User: A glutamine at the end of a helix sits amid the site this antibody Fv faces on ThiS, a bacterial sulfur carrier protein.

The target is: MRVKINDTETVFTGETLFELIKSQGLANRTGLAVAVNEIVISRAEWQFHALKEGDEILIIVPAQGG

The starting Fv is: VH: QVQLLQGGAGLLKPSETLSLTCAVYGGSVSDFFWSWIRQPPGKGLEWIGEISPRGRTKYNPSLESRISISVDTSKNQVFLRVRFVTAADTAVYFCSGDGVLEDDGRKLDIWGQGTMVTVSS VL: DIVMTQSPLSLPVTPGEPASISCRSSQSVQSLFGPNLLVWYLQKPGQAPHLLIYLASTRASGVPGRFSGSGSGTDFTLKISRVEVEDVGVYYCMQTLQDPKTFGQGTKLEIK

The predicted pose of the binder on its target:
């Protein structure tokens, strides 16, 4: 399916928000904020949130101190 | 531990359909992405395609018109079919799994033993 | 398709010495969020491949500490700090950033 991740169009093969986050190597990163179509989805809900064609996903990764 | 046991045809004639099975033990077929990978004799690895836990498939464009990957949840098995085979399809075929919730990133974590398929010329 | 190029293709090594294998991609395999979506496998003679390293630098469970992965973007390295006889086989890198997923052509590590 085609989705937008932080305004970048991306082809995604899986089904759930968790699977998208795992595909980006972020499943074990703490402190992520994730929204789908402007609705915040908690970590506990990622595995249950089915994505659909055209979904707009915002992922905010915590800043890393240098 | 999840284990994979492969079965299916070894010798085919050109234009026949290759059918392979991958039986899953020690886990549910529905908890994994499943991939098929092939390796021609003495050569490298080629990704054929994958199937998601909910049955969504993605295929290598080079093979897309000839292949199908499917899952039978009642038998706990994964299948590969390749139609209209030629000598170029001669290879060892592997099934491989990636557990959806157990780790991070996409990777091929568990592998079957491989099935040698020969297509006569 | 993203082309993965390994070097060297053949790597004779004396046991106890280090080994280094390069993998280069035709375009970046780094996700928008930083992680490098690169995986390393070892195929021992007569076996299926098995997972060594994922996300460029994370060792899979049960993989000896002498194996390490590094690199970013288009340039990646697998290192073996002290080669053992059991390490012989063909090493493959694979990218997972985009489909089709693609492998390098392999590096055959052997004892000289």
């Amino acid at each position: 399916m085609r989705v937008k991740i932080n305004d970048t169009e991306t082809v995604f093969t899986g089904e759930t928000l968790f699977e998208l986050i795992k595909s980006q190597g972020l499943a074990n990163r703490t402190g992520l904020a994730v929204a789908v179509n402007e609705i915040v989805i908690s970590r506990a809900e990622w595995q249950f949130h089915a994505l659909k064609e055209g979904d707009e996903i915002l992922i905010i990764v915590p800043a890393q101190g240098g | 531990q999840v284990q994979l046991l492969q079965g299916g045809a070894g010798l085919l004639k050109p234009s026949e359909t290759l059918s392979l099975t991958c039986a899953v033990y020690g886990g549910s077929v529905s908890d994994f992405f499943w991939s098929w990978i092939r390796q021609p004799p003495g050569k490298g690895l080629e990704w054929i395609g994958e199937i998601s836990p909910r049955g969504r498939t993605k295929y290598n464009p080079s093979l897309e018109s000839r292949i199908s990957i499917s899952v039978d949840t009642s038998k706990n098995q994964v299948f590969l079919r390749v139609r209209f085979v030629t000598a170029a399809d001669t290879a060892v075929y592997f099934c491989s799994g990636d557990g959806v919730l157990e780790d991070d990133g996409r990777k091929l974590d568990i592998w079957g033993q491989g099935t040698m398929v020969t297509v006569s010329s | 398709d993203i082309v993965m190029t390994q070097s060297p293709l053949s790597l004779p090594v004396t046991p106890g010495e280090p080994a280094s294998i390069s993998c280069r991609s035709s375009q970046s395999v780094q996700s928008l969020f930083g992680p490098n979506l690169l995986v390393w496998y070892l195929q021992k003679p007569g076996q299926a491949p098995h997972l060594l390293i994922y996300l460029a630098s994370t060792r899979a469970s049960g993989v000896p500490g002498r194996f390490s992965g590094s690199g970013s973007g288009t340039d990646f390295t697998l290192k073996i700090s002290r080669v053992e006889v059991e390490d012989v086989g063909v090493y493959y890198c694979m990218q997972t950033l985009q489909d089709p997923k693609t492998f390098g052509q392999g590096t055959k590590l052997e004892i000289k």

How do they meet?

Expert: Every structure and outcome here is a computed prediction, with nothing measured. Binder residues carry H: or L: for the heavy or light chain, target residues have no prefix, and numbering is sequential along each chain.

That glutamine, Gln24, touches L:Leu37 and L:Phe33, whose ring also lies against Ile5, Asn6, Leu26, Ile59 and Val61. H:Asp98 forms a salt bridge with Lys22, and H:Arg56 forms one with Glu15.

User: Does combining H:R54K, L:P35S and L:L37I leave binding unchanged?

Expert: No, predicted binding goes down, so the start remains the running best. H:Lys54 stays against Glu15 and adds a backbone hydrogen bond. L:Ser35 gives up proline's contact with Leu26 but bonds to the backbone of Gln24 and Gly25. L:Ile37 only grazes Gln24, and L:Leu55 loses Gly25. Lost packing may outweigh the new bonds, though no single mutation can be blamed.

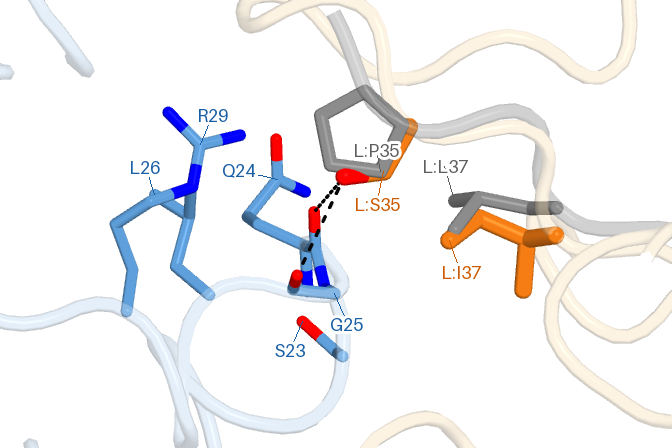
L:P35S and L:L37I are shown near Gln24, Gly25 and Leu26, with old side chains gray, new ones orange and target residues blue. Each close-up shows one of several predicted models, with close polar atoms joined by dashes; the description keeps to bonds found in a majority of the models.

User: If we introduce H:G99T, L:F33Y and L:L37Q, should we expect the binder to improve?

Expert: No, expect a steep decline, so none is kept. Beforehand, H:Gly99 bonds to Lys22 through its backbone, L:Phe33 covers the hydrophobic patch around Ile5, and L:Leu37 meets Gln24. The variant cannot be placed reliably on the target, so there are no new contacts to explain the loss.

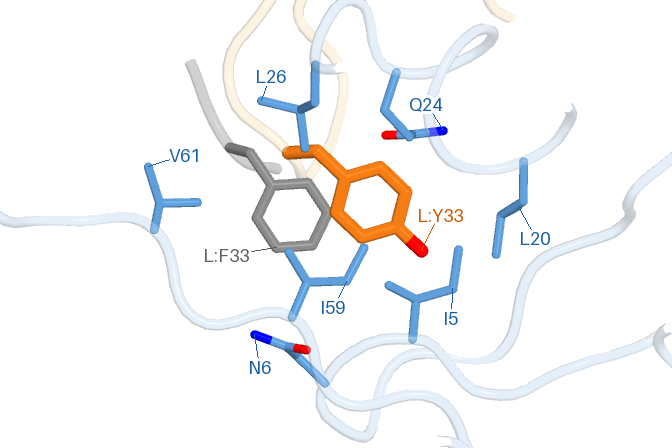
L:F33Y is laid onto the earlier pose among Ile5, Asn6, Gln24, Leu26, Ile59 and Val61.

User: Is this binder improved by H:K107P?

Expert: It appears not; predicted binding hardly changes, and the lysine stays. Proline removes a positive charge in CDR-H3 close to Lys22 and makes no lasting contact itself. However, the H:Arg56 salt bridge to Glu15 disappears, as does packing by H:Arg54 and L:Leu37. Those losses may cancel any relief from repulsion.

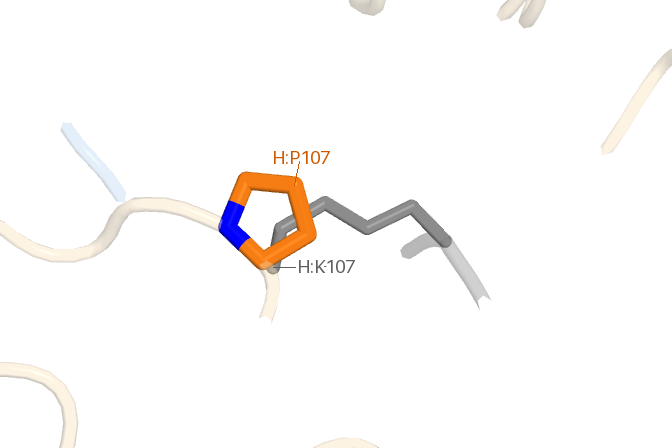
H:K107P is shown with the old binder laid onto the new pose and no target residue close enough to draw.

User: Can L:L37N be regarded as beneficial for engagement of the target?

Expert: No, it is predicted to be detrimental and is dropped. Leucine at this CDR-L1 position rests against Gln24, whereas asparagine only brushes Ser23. The polar amide seems to give up packing without finding a hydrogen bond in return.

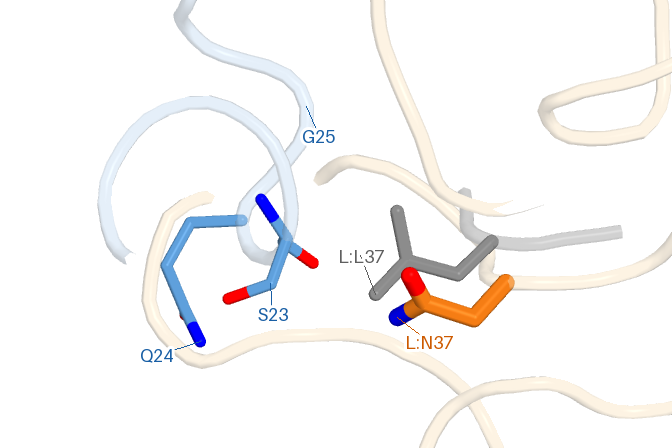
L:L37N is shown beside Ser23, Gln24 and Gly25.

User: Does H:V100Q leave binding unchanged?

Expert: No, modelled binding goes down, and valine stays. H:Val100 in CDR-H3 sits against Glu19, while glutamine merely skims Phe18 and Lys22. The salt bridge between H:Arg56 and Glu15 is also lost. A longer, flexible side chain may seat this loop less well than a compact one.

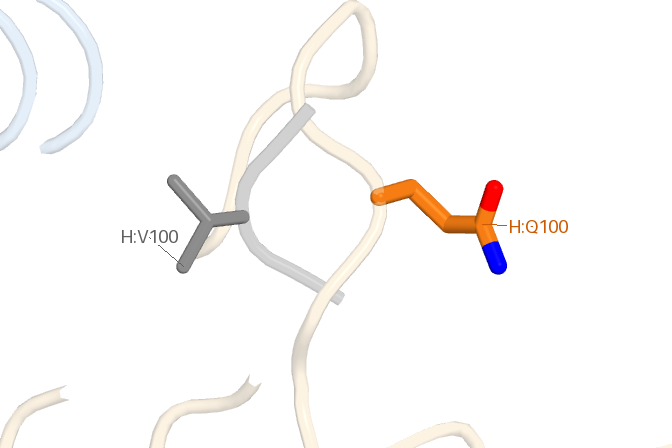
H:V100Q is shown with the old binder overlaid on the new pose and no target residue in drawing range.

User: If we introduce H:R106E, should we expect the binder to improve?

Expert: Yes, improvement is expected, and this becomes the running best. Arginine in CDR-H3 lies against Ser23, while glutamate hardly reaches Asn28, and L:Leu37 loses its contact with Gln24. These changes do not explain the gain. One possibility is that a negative charge better suits a site bearing Lys22, Arg29 and Arg43, although the glutamate forms no salt bridge.

The modelled contacts also shift elsewhere. L:Ser31 and L:Leu32 now hydrogen bond with Gln24, L:Leu37 rests on Gly25, and H:Arg54 pairs with Glu15.

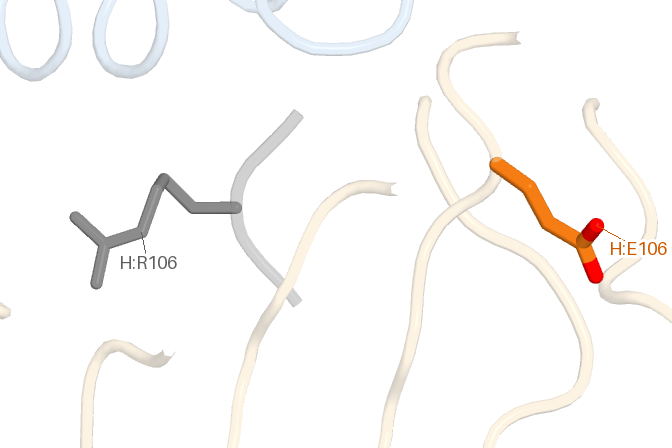
H:R106E is shown with the old binder laid onto the new pose and no target residue near enough to draw.

User: Is this running best improved by H:R54K, L:S31P and L:L55N?

Expert: It appears not; predicted binding worsens, and all three are discarded. H:Lys54 touches Glu15 and Thr16 but lacks arginine's salt bridge. L:Pro31 still meets Gln24 but, having no hydrogen bond donor, loses serine's bond to its backbone. L:Asn55 in CDR-L2 trades packing against Gly25 for a bond to that residue's backbone. The two lost polar links are plausible causes, but this step does not separate them.

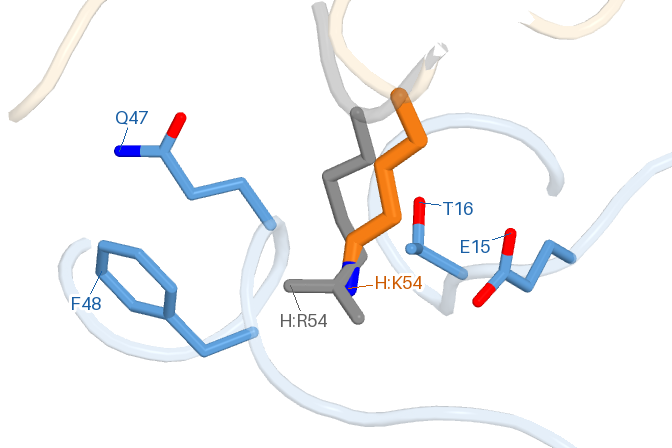
H:R54K is shown near Glu15, Thr16, Gln47 and Phe48.

User: Can H:R54N, L:L32Q and L:Y54L together be regarded as beneficial?

Expert: No, they are predicted to be strongly detrimental, and none carries forward. H:Asn54 loses the Glu15 salt bridge. L:Gln32 keeps leucine's contact with Ile5 but loses Thr8 and the backbone bond to Gln24. In the framework, L:Tyr54 lies against Asn28, which the smaller leucine scarcely reaches. Three parts of the interface loosen at once, and their shares of the loss are unknown.

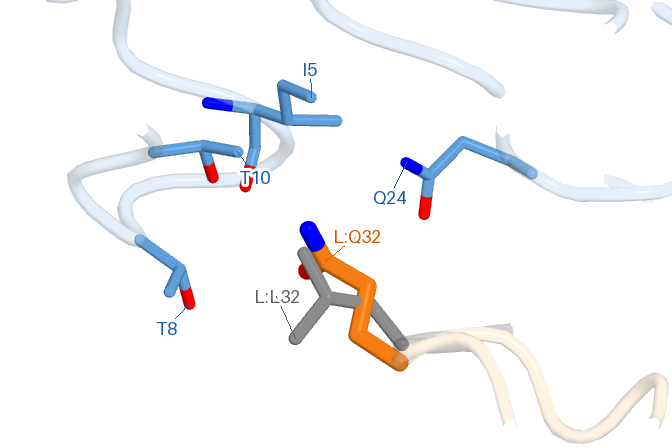
L:L32Q is shown with Ile5, Thr8, Thr10 and Gln24.

User: Does H:K107P leave binding unchanged when H:R106E is present?

Expert: No, predicted binding goes down, so lysine stays. Here H:Lys107 only brushes Asn28, and proline again has no stable partner. H:Phe33 loses Lys22, L:Leu55 loses Gly25, and H:Glu50 comes near the like-charged Glu19. With no close repulsion from Lys22 left to relieve, proline's backbone constraint may bring only costs. A mutation that is neutral in one background can hurt in another.

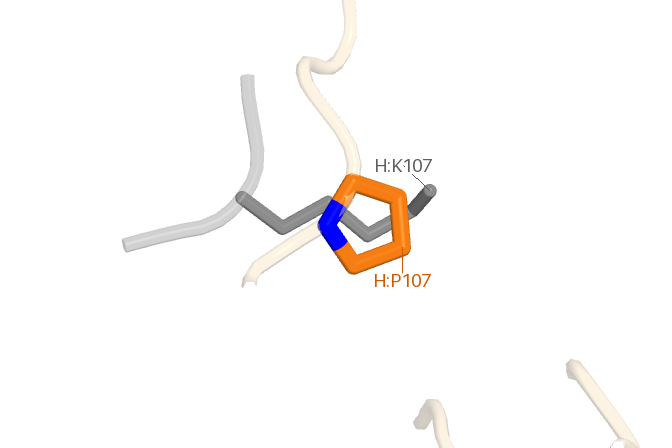
H:K107P is shown with the old binder superimposed on the new pose and no target residue within drawing distance.

User: If we introduce L:S31H, should we expect improvement?

Expert: No, expect a large decline, and serine is retained. L:Ser31 nestles against Gln24 and bonds to its backbone. The histidine variant has no dependable pose, so it is only an inference that the ring is too bulky for so close an approach.

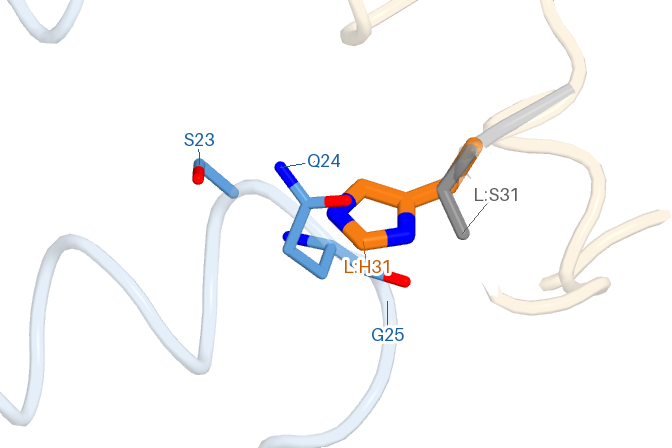
L:S31H is laid onto the earlier pose beside Ser23, Gln24 and Gly25.

User: Is the binder improved by H:F33R, H:R56Y and L:L37Y?

Expert: It appears not; predicted binding worsens sharply, and the running best stands. There, H:Phe33 in CDR-H1 lies across Phe18, Glu19 and Lys22, H:Arg56 touches Glu15, and L:Leu37 touches Gly25. The variant's placement is too uncertain to interpret. A positive charge near Lys22 or a large ring near Gly25 could each interfere.

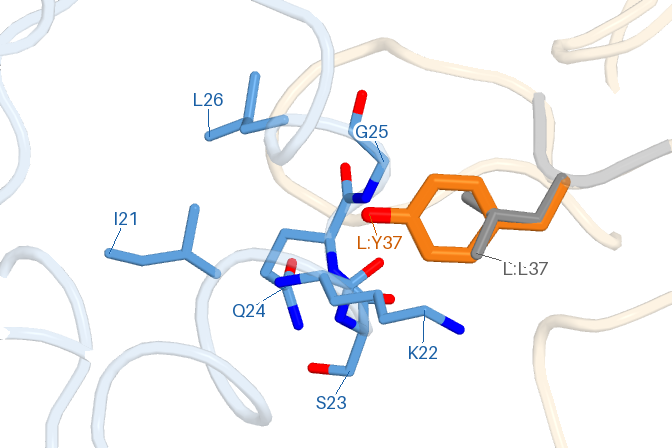
L:L37Y is laid onto the earlier pose along the target stretch from Ile21 to Leu26.

User: Can L:L32V be regarded as beneficial?

Expert: No, it is computed to be highly detrimental and is rejected. L:Leu32 reaches Ile5 and Thr8 while its backbone bonds to Gln24. Valine keeps only a faint touch on Gln24, and new hydrogen bonds from H:Arg56 and L:Ser31 do not make up for it. Being hydrophobic seems insufficient here, since valine is shorter and branches closer to the backbone.

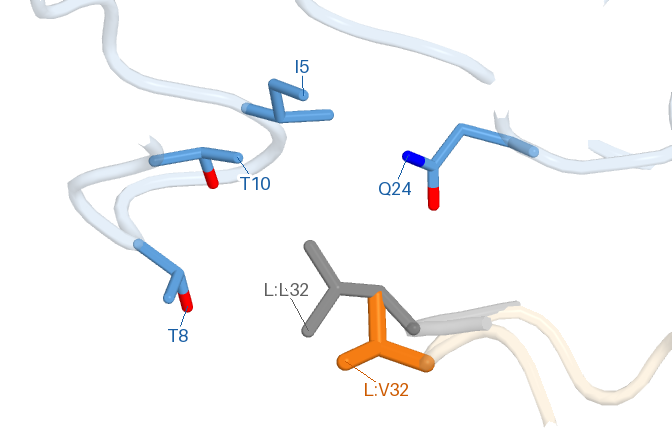
L:L32V is shown near Ile5, Thr8, Thr10 and Gln24.

User: Does L:L37F leave binding unchanged?

Expert: No, predicted binding falls a long way, and leucine stays. L:Leu37 rests on Gly25, while the phenylalanine variant finds no trustworthy pose. Glycine has no side chain, so the binder meets the target's backbone here and may have no room for a ring. Together with the asparagine result, this suggests that both size and nonpolar character matter.

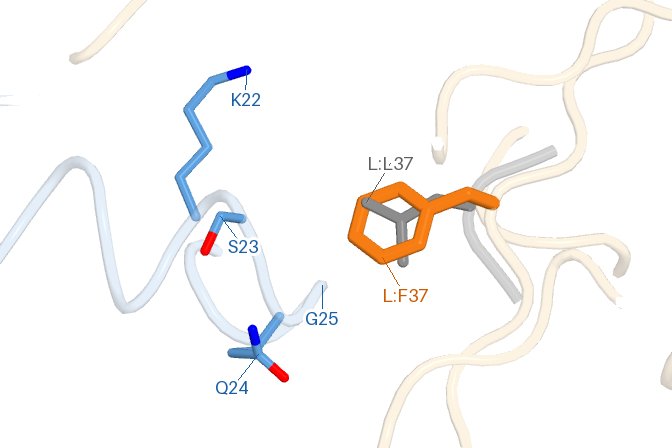
L:L37F is shown with Lys22, Ser23, Gln24 and Gly25.

User: If we introduce L:F33Y alone, should we expect improvement?

Expert: No, expect a severe decline, so phenylalanine remains. Tyrosine keeps the contacts with Ile5, Asn6, Gln24, Leu26 and Ile59 and even adds a hydrogen bond to Asn6, so the contacts do not explain the result. Burying a hydroxyl in a largely nonpolar patch may cost more than one bond repays. This mutation could also account for the second step's decline, though its companions there are not cleared.

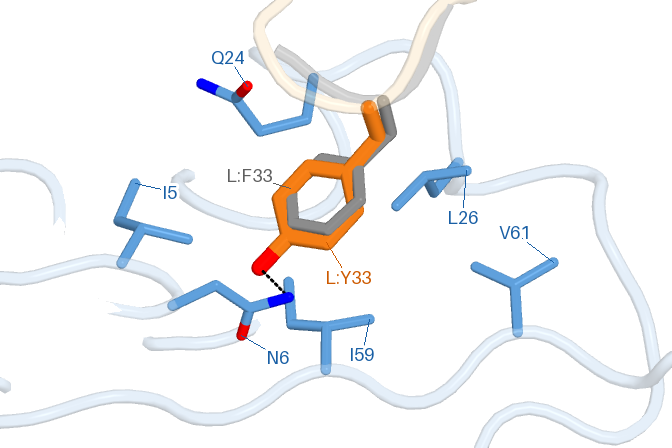
L:F33Y is shown among Ile5, Asn6, Gln24, Leu26, Ile59 and Val61.

User: Is the binder improved by L:L32N?

Expert: It appears not; modelled binding worsens, and the mutation is dropped. Like valine, asparagine loses Ile5, Thr8 and the backbone bond to Gln24, although its decline is smaller. Valine, asparagine and glutamine all miss Thr8, which suggests that leucine's particular reach and shape suit this spot.

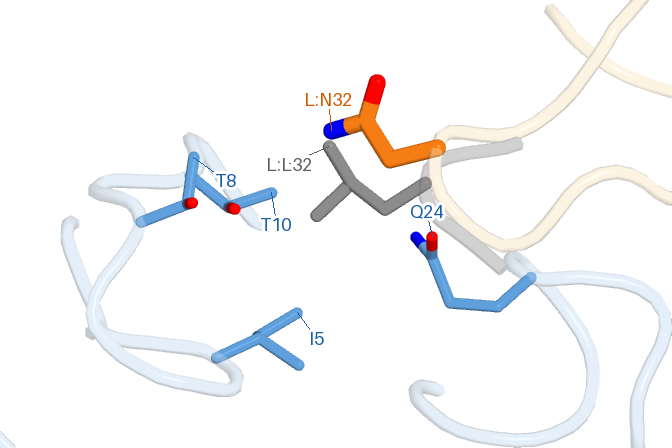
L:L32N is shown beside Ile5, Thr8, Thr10 and Gln24.

User: Can H:G105L be regarded as beneficial?

Expert: Yes, it is predicted to be beneficial, and it joins H:R106E in the running best. Glycine at this CDR-H3 position offers only a backbone hydrogen bond to Asn28. Leucine preserves that bond and adds packing against Asn28, Thr30 and Arg43. It probably fills unused space, since even polar residues have carbon atoms for a nonpolar side chain to lean on.

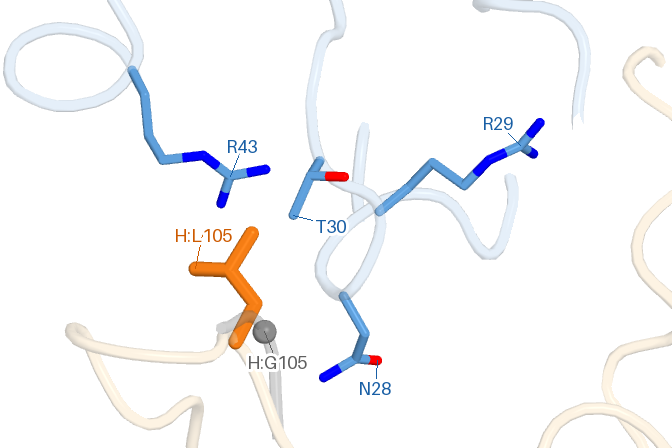
H:G105L is shown with Asn28, Arg29, Thr30 and Arg43.

User: Does adding H:L108I, L:P35N and L:K101Y leave binding unchanged?

Expert: No, predicted binding goes up, and all three are kept. L:Asn35 retains proline's contact with Gly25 and adds a hydrogen bond to the Gln24 backbone. H:Ile108 and L:Tyr101, like the residues they replace, make no consistent target contact, and H:Arg54 loses packing against Glu15 while keeping its salt bridge.

The new bond is a tempting explanation, but nothing isolates it. L:Ser35 bonds to the same backbone in the first step, where the combination fares worse, and the other two mutations here may act indirectly.

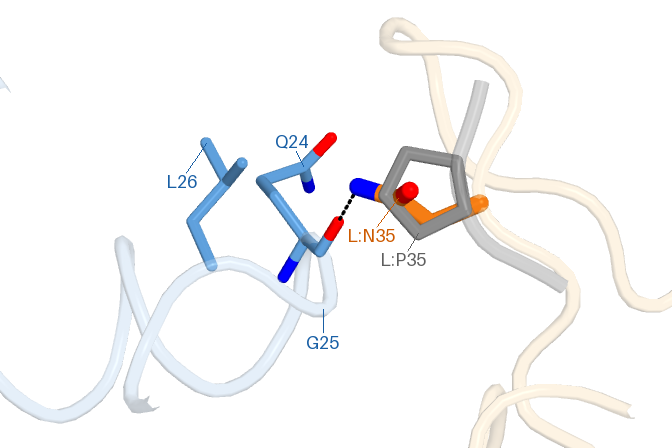
L:P35N is shown near Gln24, Gly25 and Leu26.

User: Which design is best overall?

Expert: The one carrying H:G105L, H:R106E, H:L108I, L:P35N and L:K101Y. It is predicted to bind far better than the start, with a confidently modelled interface.

Its sequence is: VH: QVQLLQGGAGLLKPSETLSLTCAVYGGSVSDFFWSWIRQPPGKGLEWIGEISPRGRTKYNPSLESRISISVDTSKNQVFLRVRFVTAADTAVYFCSGDGVLEDDLEKIDIWGQGTMVTVSS VL: DIVMTQSPLSLPVTPGEPASISCRSSQSVQSLFGNNLLVWYLQKPGQAPHLLIYLASTRASGVPGRFSGSGSGTDFTLKISRVEVEDVGVYYCMQTLQDPYTFGQGTKLEIK

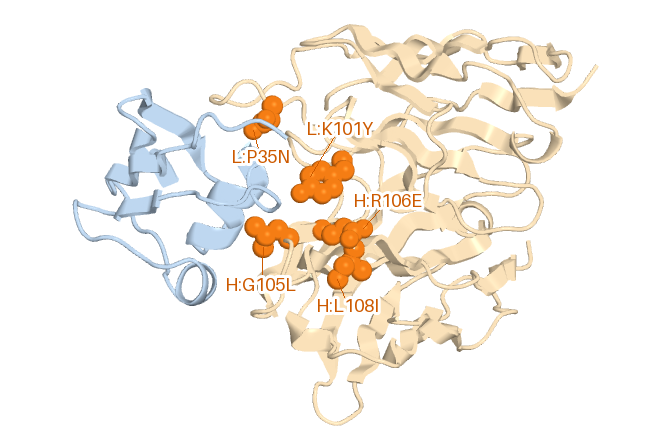
The whole final complex is shown with the target pale blue, the binder pale orange and side chains that differ from the start as orange spheres.

User: What does this target want from a binder?

Expert: The predictions favor a CDR-L1 fitted closely around Gln24, Gly25 and the neighboring hydrophobic patch. That means a small hydrogen bond donor at L:Ser31, leucine's shape at L:Leu32 and L:Leu37, and a ring without a hydroxyl at L:Phe33. L:Asn35 is supported only as part of its combination.

On the heavy chain, they favor nonpolar bulk at H:Leu105 and glutamate over arginine at H:Glu106. H:Phe33 lies on the target helix, H:Lys58 bonds to Thr13, and salt bridges join H:Arg54 to Glu15, H:Arg56 to Glu19 and H:Asp98 to Lys22, though no step tests these five alone.

They disfavor rings in place of L:Ser31 or L:Leu37, shorter or polar substitutes for L:Leu32, asparagine for L:Leu37, glutamine for H:Val100, and proline for H:Lys107 once H:Glu106 is present. Even conservative swaps call for caution in CDR-L1, where one added hydroxyl or one missing carbon brings a large predicted loss.